The target is the eukaryotic small nuclear ribonucleoprotein G.

Target sequence: MSKAHPPELKKFMDKKLSMKLNGGRHVQGILRGFDPFMNLVIDECVEMATSGQQNNIGMVVIRGSSIIMLEALQRV

Starting nanobody sequence: EVQLVESGGGLVQPGGSLRLSCAASGFNIGGNYAIGWVRRAPGKGEELVARILPLFGYTSYADSVKGRFTISADISKNTAYLQMNSLRVEDTAVYYCARRLVDIDGPGGNEWYWGQGTLVTVSS

A model of the two together, with the target as the first chain:
């Protein structure tokens, strides 16, 4: 069983991330904070609907357990 | 019952300071909430001047107040604060404490819930 480590998240601070979440949700936003349990503070969060529509969500907290995939959209 | 009760407003001269308090009840500000200060001046729209996620300690500010205002929270007292320094006449407004659920998986309603407001008047 693997788990995310805080040092790995540190390099993504203030970078725009793309995240695939449980339930087929896909979101992008800027990493502003995290805790040891990989709960993330994401600002300027936008959800990418399957219709192609982008929904602005703003600032949210995303639980680490909801994240299936995470990648930076900018060079880290 | 969710309540946000603001206090600390008043009349102050330009260059002066005030500290606003927002006492919360009916929810824990240490949960997945953003707490913000929104101001409304006559003839102007609403401006979110500062916000904090107390659980994470993350803060952000409008450019108009950056360097002059500081938002903070004391989770044990369920209270947020806005320290306003170097006040200017244009800071005159009713200041509202507000909260917003920020959990992406939470129930719907990403709307701000507002308190009743406290008047800040900056005048010589």
């Amino acid at each position: 069983m693997s788990k995310a480590h805080p040092p790995e998240l540190k390099k993504f601070m203030d970078k725009k991330l793309s995240m695939k979440l449980n339930g087929g949700r896909h979101v992008q936003g800027i990493l502003r904070g995290f805790d040891p349990f990989m709960n993330l503070v994401i600002d300027e969060c936008v959800e990418m609907a399957t219709s192609g529509q982008q929904n602005n969500i703003g600032m949210v907290v995303i639980r680490g357990s909801s994240i299936i995939m995470l990648e930076a959209l900018q060079r880290v | 019952e969710v309540q946000l009760v603001e206090s600390g407003g008043g009349l102050v001269q330009p260059g002066g300071s005030l500290r606003l308090s927002c006492a919360a009840s009916g929810f824990n500000i240490g949960g997945n909430y953003a707490i913000g200060w929104v101001r409304r001046a006559p003839g102007k729209g609403e401006e979110l001047v500062a916000r904090i996620l107390p659980l994470f300690g993350y803060t952000s500010y409008a450019d108009s107040v950056k360097g002059r205002f500081t938002i903070s929270a004391d989770i044990s007292k369920n209270t947020a604060y806005l320290q306003m320094n170097s006040l200017r006449v244009e800071d005159t407004a009713v200041y509202y404490c507000a909260r917003r659920l920020v959990d992406i998986d939470g129930p719907g309603g990403n709307e701000w819930y507002w308190g009743q407001g406290t008047l800040v008047t900056v005048s010589s």

All structures and binding effects described here are computed predictions rather than measurements.

The first mutant combines F56R in CDR2 with I104L in CDR3. In the starting nanobody, the initial template, F56 rests against target F34, D35, N39, V41 and V61, while I104 contacts target R25, V60, V61 and I62. Within the binder, the double change decreases predicted affinity for the target. No reliable binding pose emerges, so neither mutation can be singled out, and the template is kept.

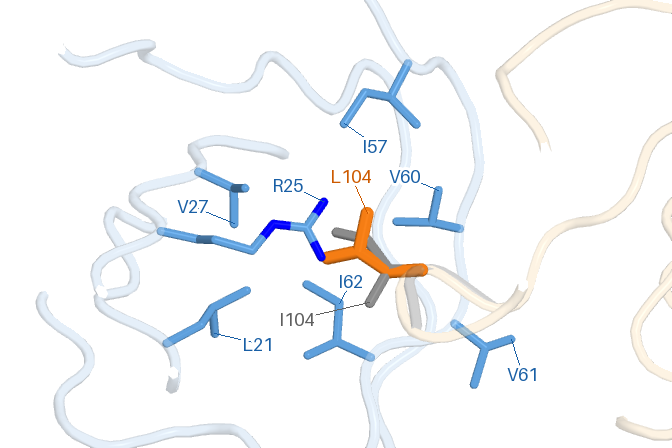
I104L near target R25, V60, V61 and I62, with the old side chain gray, the new one orange and target residues blue. Throughout, dashed lines are the polar contacts of just the one model drawn; the text goes by what most predictions agree on, which may be fewer bonds.

Binder R51, in CDR2, forms a salt bridge with target D43 and touches M59, while R100, in CDR3, hydrogen-bonds to the target backbone at I57 and M59. As for R51S with R100Q, the nanobody ends up binding worse in the prediction. Its placement is uncertain, but shorter, neutral side chains plausibly fail to replace the arginines' polar contacts.

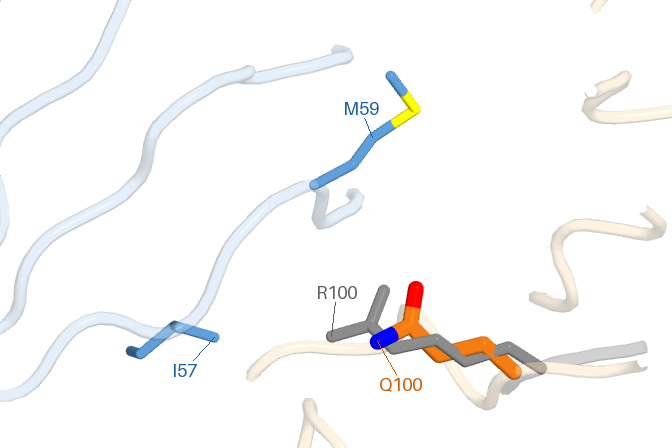
R100Q beside target I57 and M59.

R100M removes the same hydrogen-bonding group, and its partner D105S replaces a CDR3 aspartate that pairs with target R25 and hydrogen-bonds to S66. The binder bearing both is expected to engage the target less tightly than the template does. The new contacts cannot be assigned, and either loss could be responsible.

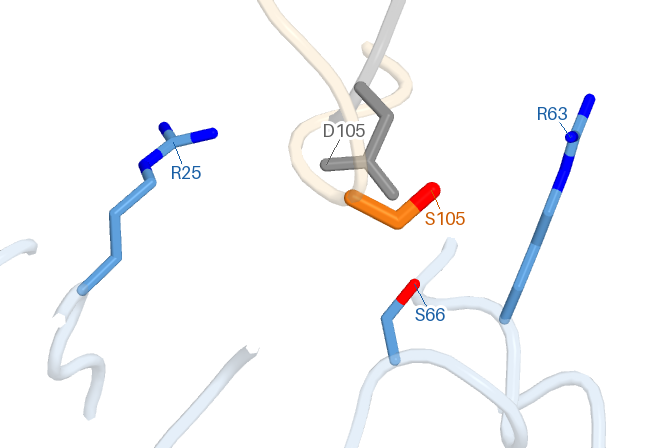
D105S with target R25, R63 and S66.

R100Q alone now alters the contact with the target backbone at I57 and M59. It seems that this mutation, when placed in the template, is unfavorable to predicted binding. Again there is no trustworthy pose, but the cost now belongs to one position. Glutamine can donate hydrogen bonds, so arginine's reach or charge probably matters.

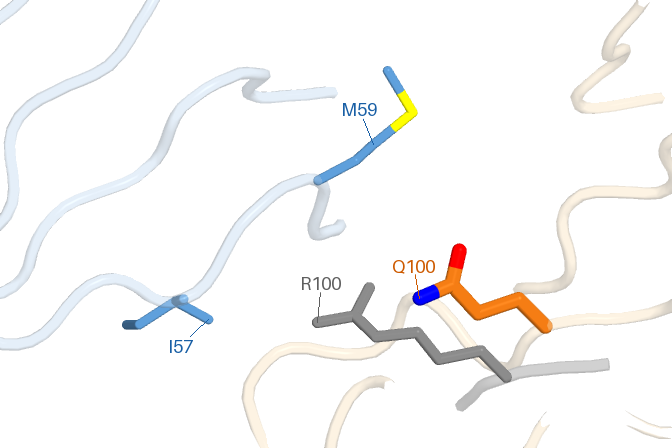
The single mutation R100Q near target I57 and M59.

L55R in CDR2 and G106A in CDR3 change residues with no consistent target contact. Carrying both, the modelled complex appears more stable than the template, and this mutant becomes the new template. Binder R55 forms a salt bridge with target D35, whereas A106 still lacks a regular partner. The charge pair is a plausible explanation, although alanine might also stiffen its loop, and the two effects are not separated.

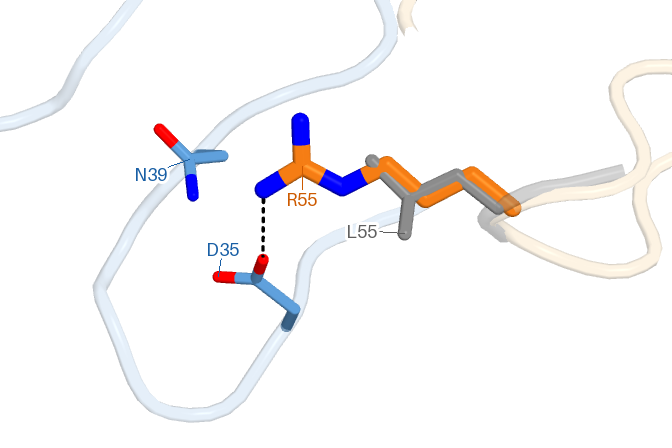
L55R beside target D35 and N39.

G109F puts an aromatic ring on a CDR3 glycine that makes no lasting target contact. Within the binder, the change increases predicted affinity and is carried forward. F109 lies against target V60, which binder I104 relinquishes. Binder D103 and D105 settle against target R63, though D105 loses a salt bridge to it. The gain likely comes from covering the valine with a broad nonpolar surface.

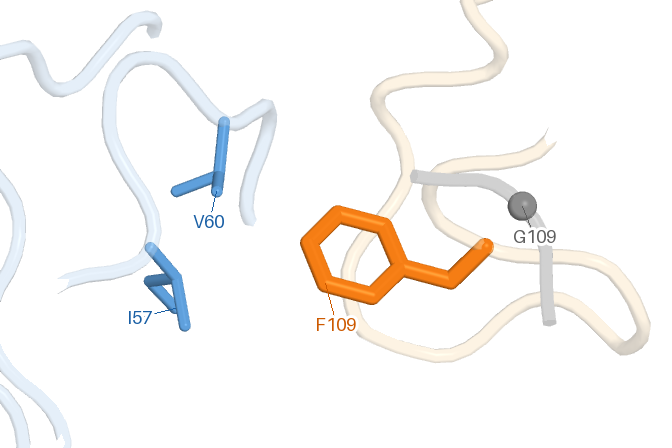
G109F near target I57 and V60.

Histidine next replaces the binder phenylalanine resting on target V60. With F109H, the nanobody is predicted to end up binding far worse. H109 only grazes target I57 and V60, and binder I104 returns to V60. A smaller, more polar ring apparently covers this hydrophobic patch poorly.

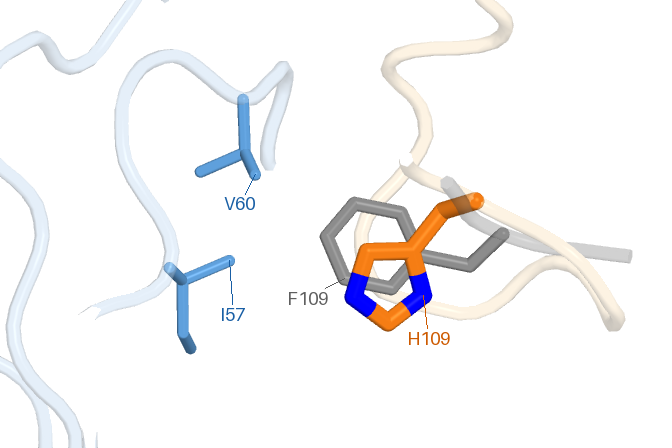
F109H with target I57 and V60.

I104V shortens a binder residue that now contacts target I57 and I62 and shares a backbone hydrogen bond with V61. The binder bearing it is computed to engage the target about as tightly as the template does, and the mutation is not adopted. Valine keeps the backbone bond and target I62, exchanging I57 for V60, which suggests that the missing methyl group is dispensable.

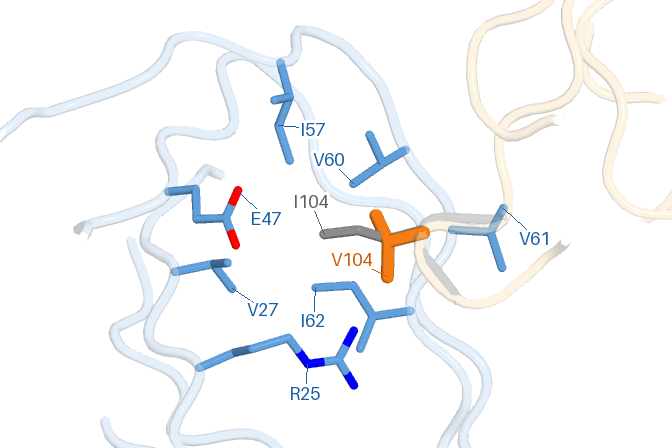
I104V among target I57, V60, V61 and I62.

I104L and F109V together alter the binder side chains lying on target I57, I62 and V60. Placed in the template, the pair seems unfavorable to predicted binding. L104 touches all three and keeps its backbone bond, but V109 hardly reaches V60, and binder R100 loses its hydrogen bond to target I57. Reduced coverage by residue 109 is a reasonable explanation, though leucine may contribute.

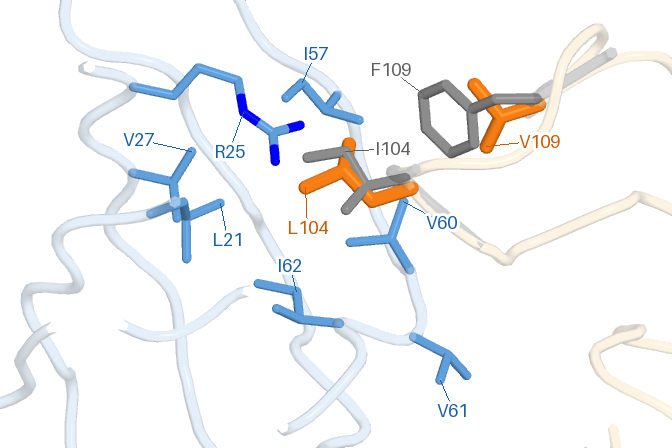
I104L and F109V near target I57, V60, V61 and I62.

L53Y enlarges a CDR2 residue seated on target V41 and M59. Carrying it, the modelled complex appears about as stable as the template, which is retained. Tyrosine keeps both contacts and adds target V61, while binder Y58 gains a hydrogen bond to target D43. However, binder R55 loses its salt bridge and F56 leaves target V61, so gains and losses may cancel.

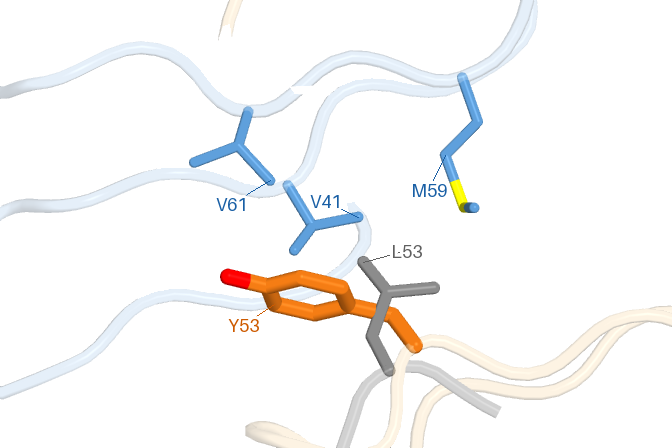
L53Y against target V41, M59 and V61.

V102F changes a CDR3 valine that touches target V60 and V61 and pairs with the V61 backbone. Within the binder, this mutation greatly decreases predicted affinity. Phenylalanine preserves those contacts and adds target M59, but binder R51 loses its salt bridge to target D43, and binder R100 its hydrogen bond to M59. The ring probably crowds its neighbors out of position.

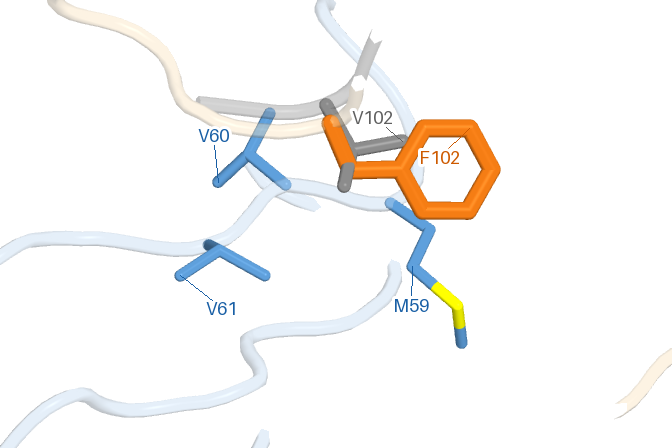
V102F beside target M59, V60 and V61.

Binder L53 covers target V41 and M59, and binder F109 covers V60. As for L53W with F109M, the nanobody ends up binding far worse in the prediction. No dependable arrangement is found to explain this. Tryptophan may be too bulky, methionine may substitute poorly for a flat ring, or both.

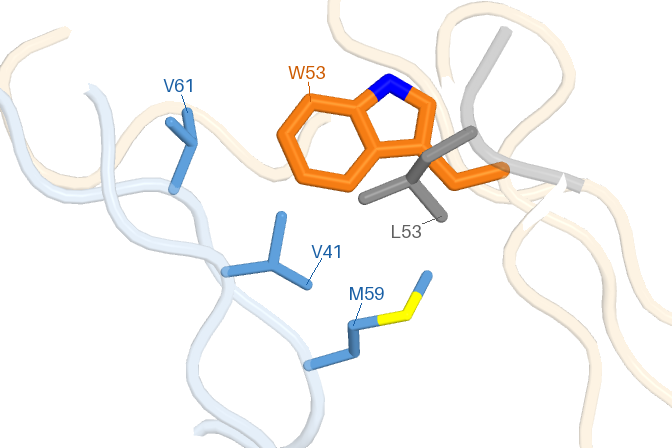
L53W near target V41, M59 and V61.

N32I changes a CDR1 residue touching target V61, and D103V removes a CDR3 carboxylate paired with target R63. The binder bearing both is expected to engage the target about as tightly as the template does, so neither is kept. I32 and V103 still touch the same partners, but the R63 salt bridge disappears, as do those from binder R51 and D105. New packing by binder Y58 and I104 may compensate.

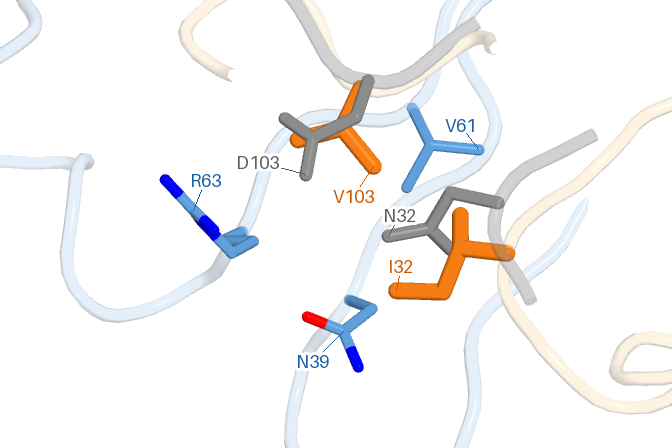
D103V and N32I with target N39, V61 and R63.

F56E puts an acid in place of the binder ring lying across target F34, D35, N39, V41 and V61. It seems that this mutation, when placed in the template, is strongly unfavorable to predicted binding. Glutamate retains only V41, and binder R55 loses its salt bridge to target D35. Lost packing and repulsion from that aspartate probably act together.

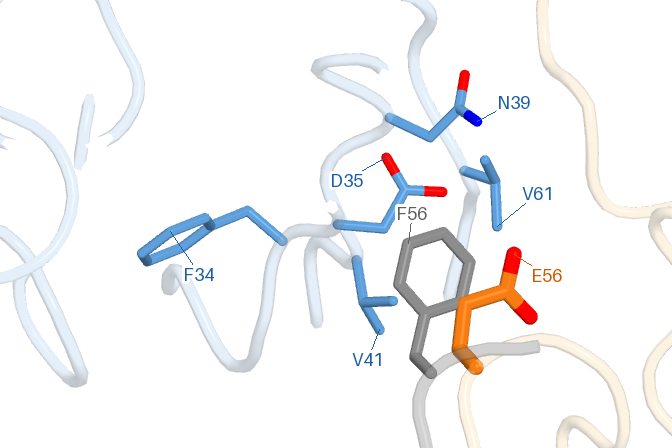
F56E among target F34, D35, N39, V41 and V61.

D105L replaces the binder aspartate contacting target R25, R63 and S66, while F109V shrinks the side chain on target V60. Carrying both, the modelled complex appears far less stable than the template. Each new residue merely brushes those partners. Leucine can form neither the salt bridge nor the side-chain hydrogen bond, which may compound the loss of the ring.

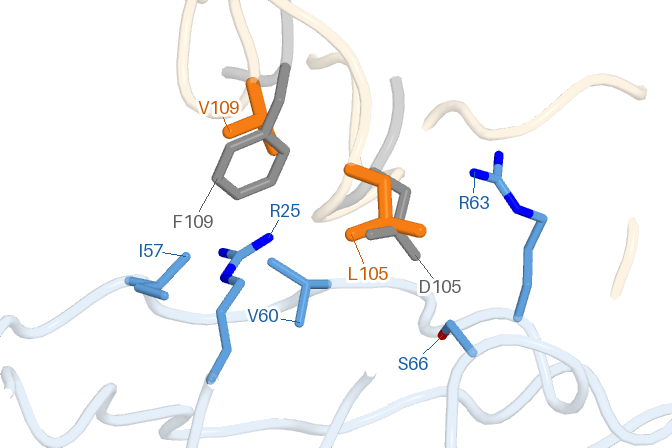
D105L and F109V near target R25, V60, R63 and S66.

D103Y replaces the binder's charged partner for target R63, and F109G strips away the ring on target V60. Within the binder, these changes sharply decrease predicted affinity, leaving the pose unresolved. Glycine has already fared worse than phenylalanine at position 109, so the reversion likely contributes; the tyrosine's share is unknown.

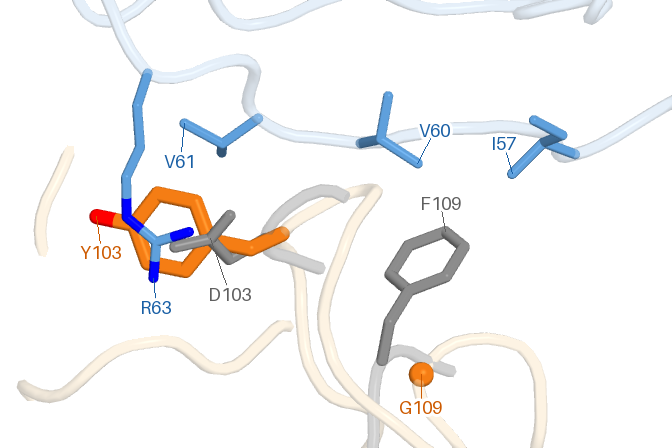
D103Y and F109G with target I57, V60, V61 and R63.

In CDR1, N32 touches target V61, while A34 has no persistent target contact. As for N32F with A34L, the nanobody is predicted to end up binding better, and it becomes the template. Binder F32 spans target N39, V61 and R63, L34 lightly touches target M59, and binder D103 and D105 give up their packing against R63. The ring's wider footprint may explain the gain, but neither mutation is tested alone.

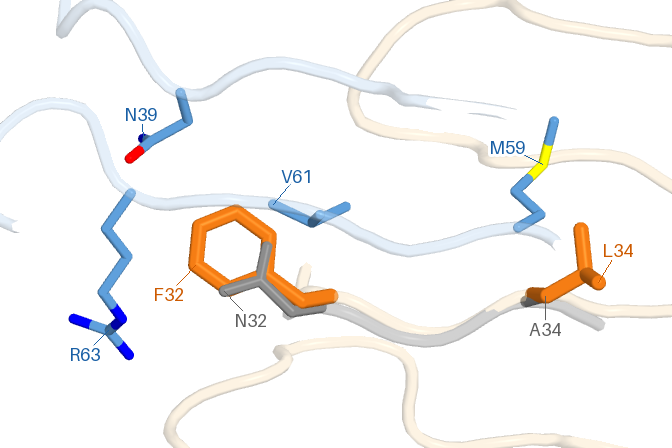
N32F and A34L beside target N39, M59, V61 and R63.

L53D introduces a charge where the binder's leucine meets target V41 and M59. The binder bearing it is computed to engage the target less tightly than the template does. Aspartate only skims target V41, M59 and V61, and binder R51 and F56 lose some packing. Binder Y58 gains hydrogen bonds to target R32 and D43, but these apparently cannot offset a short, charged side chain on a nonpolar surface.

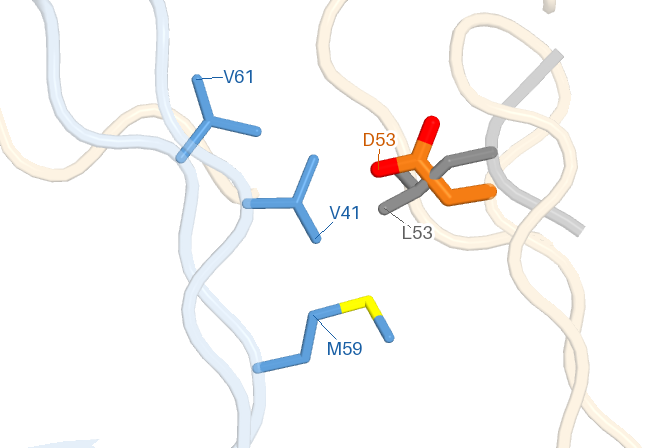
L53D near target V41, M59 and V61.

The best design overall carries N32F, A34L, L55R, G106A and G109F, and is predicted to bind far better than the starting nanobody.

Final sequence: EVQLVESGGGLVQPGGSLRLSCAASGFNIGGFYLIGWVRRAPGKGEELVARILPRFGYTSYADSVKGRFTISADISKNTAYLQMNSLRVEDTAVYYCARRLVDIDAPGFNEWYWGQGTLVTVSS

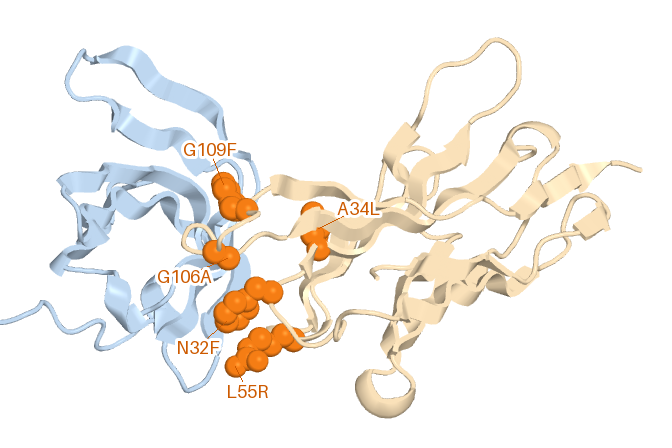
The whole final complex, with the target pale blue, the binder pale orange and side chains that differ from the start as orange spheres.

The predictions favor a binder that covers the target's nonpolar strand residues V41, I57, V60, V61 and I62, along with neighboring M59. On the binder, this means phenylalanine at 56 and 109, leucine or tyrosine at 53, a compact valine at 102, and isoleucine or valine at 104, with 102 and 104 both hydrogen-bonded to the target's V61 backbone. Binder F32 and L34 are favored as a pair, as are R55, facing target D35, and A106.

Among the binder's polar contacts, arginine at 100 has the clearest support. Binder R51, D103 and D105 complement target D43, R63 and R25, although one mutant loses all three salt bridges at no evident predicted cost. The predictions disfavor acids at binder positions 53 and 56, glutamine at 100, a bulky ring at 102, and a small or polar side chain at 109.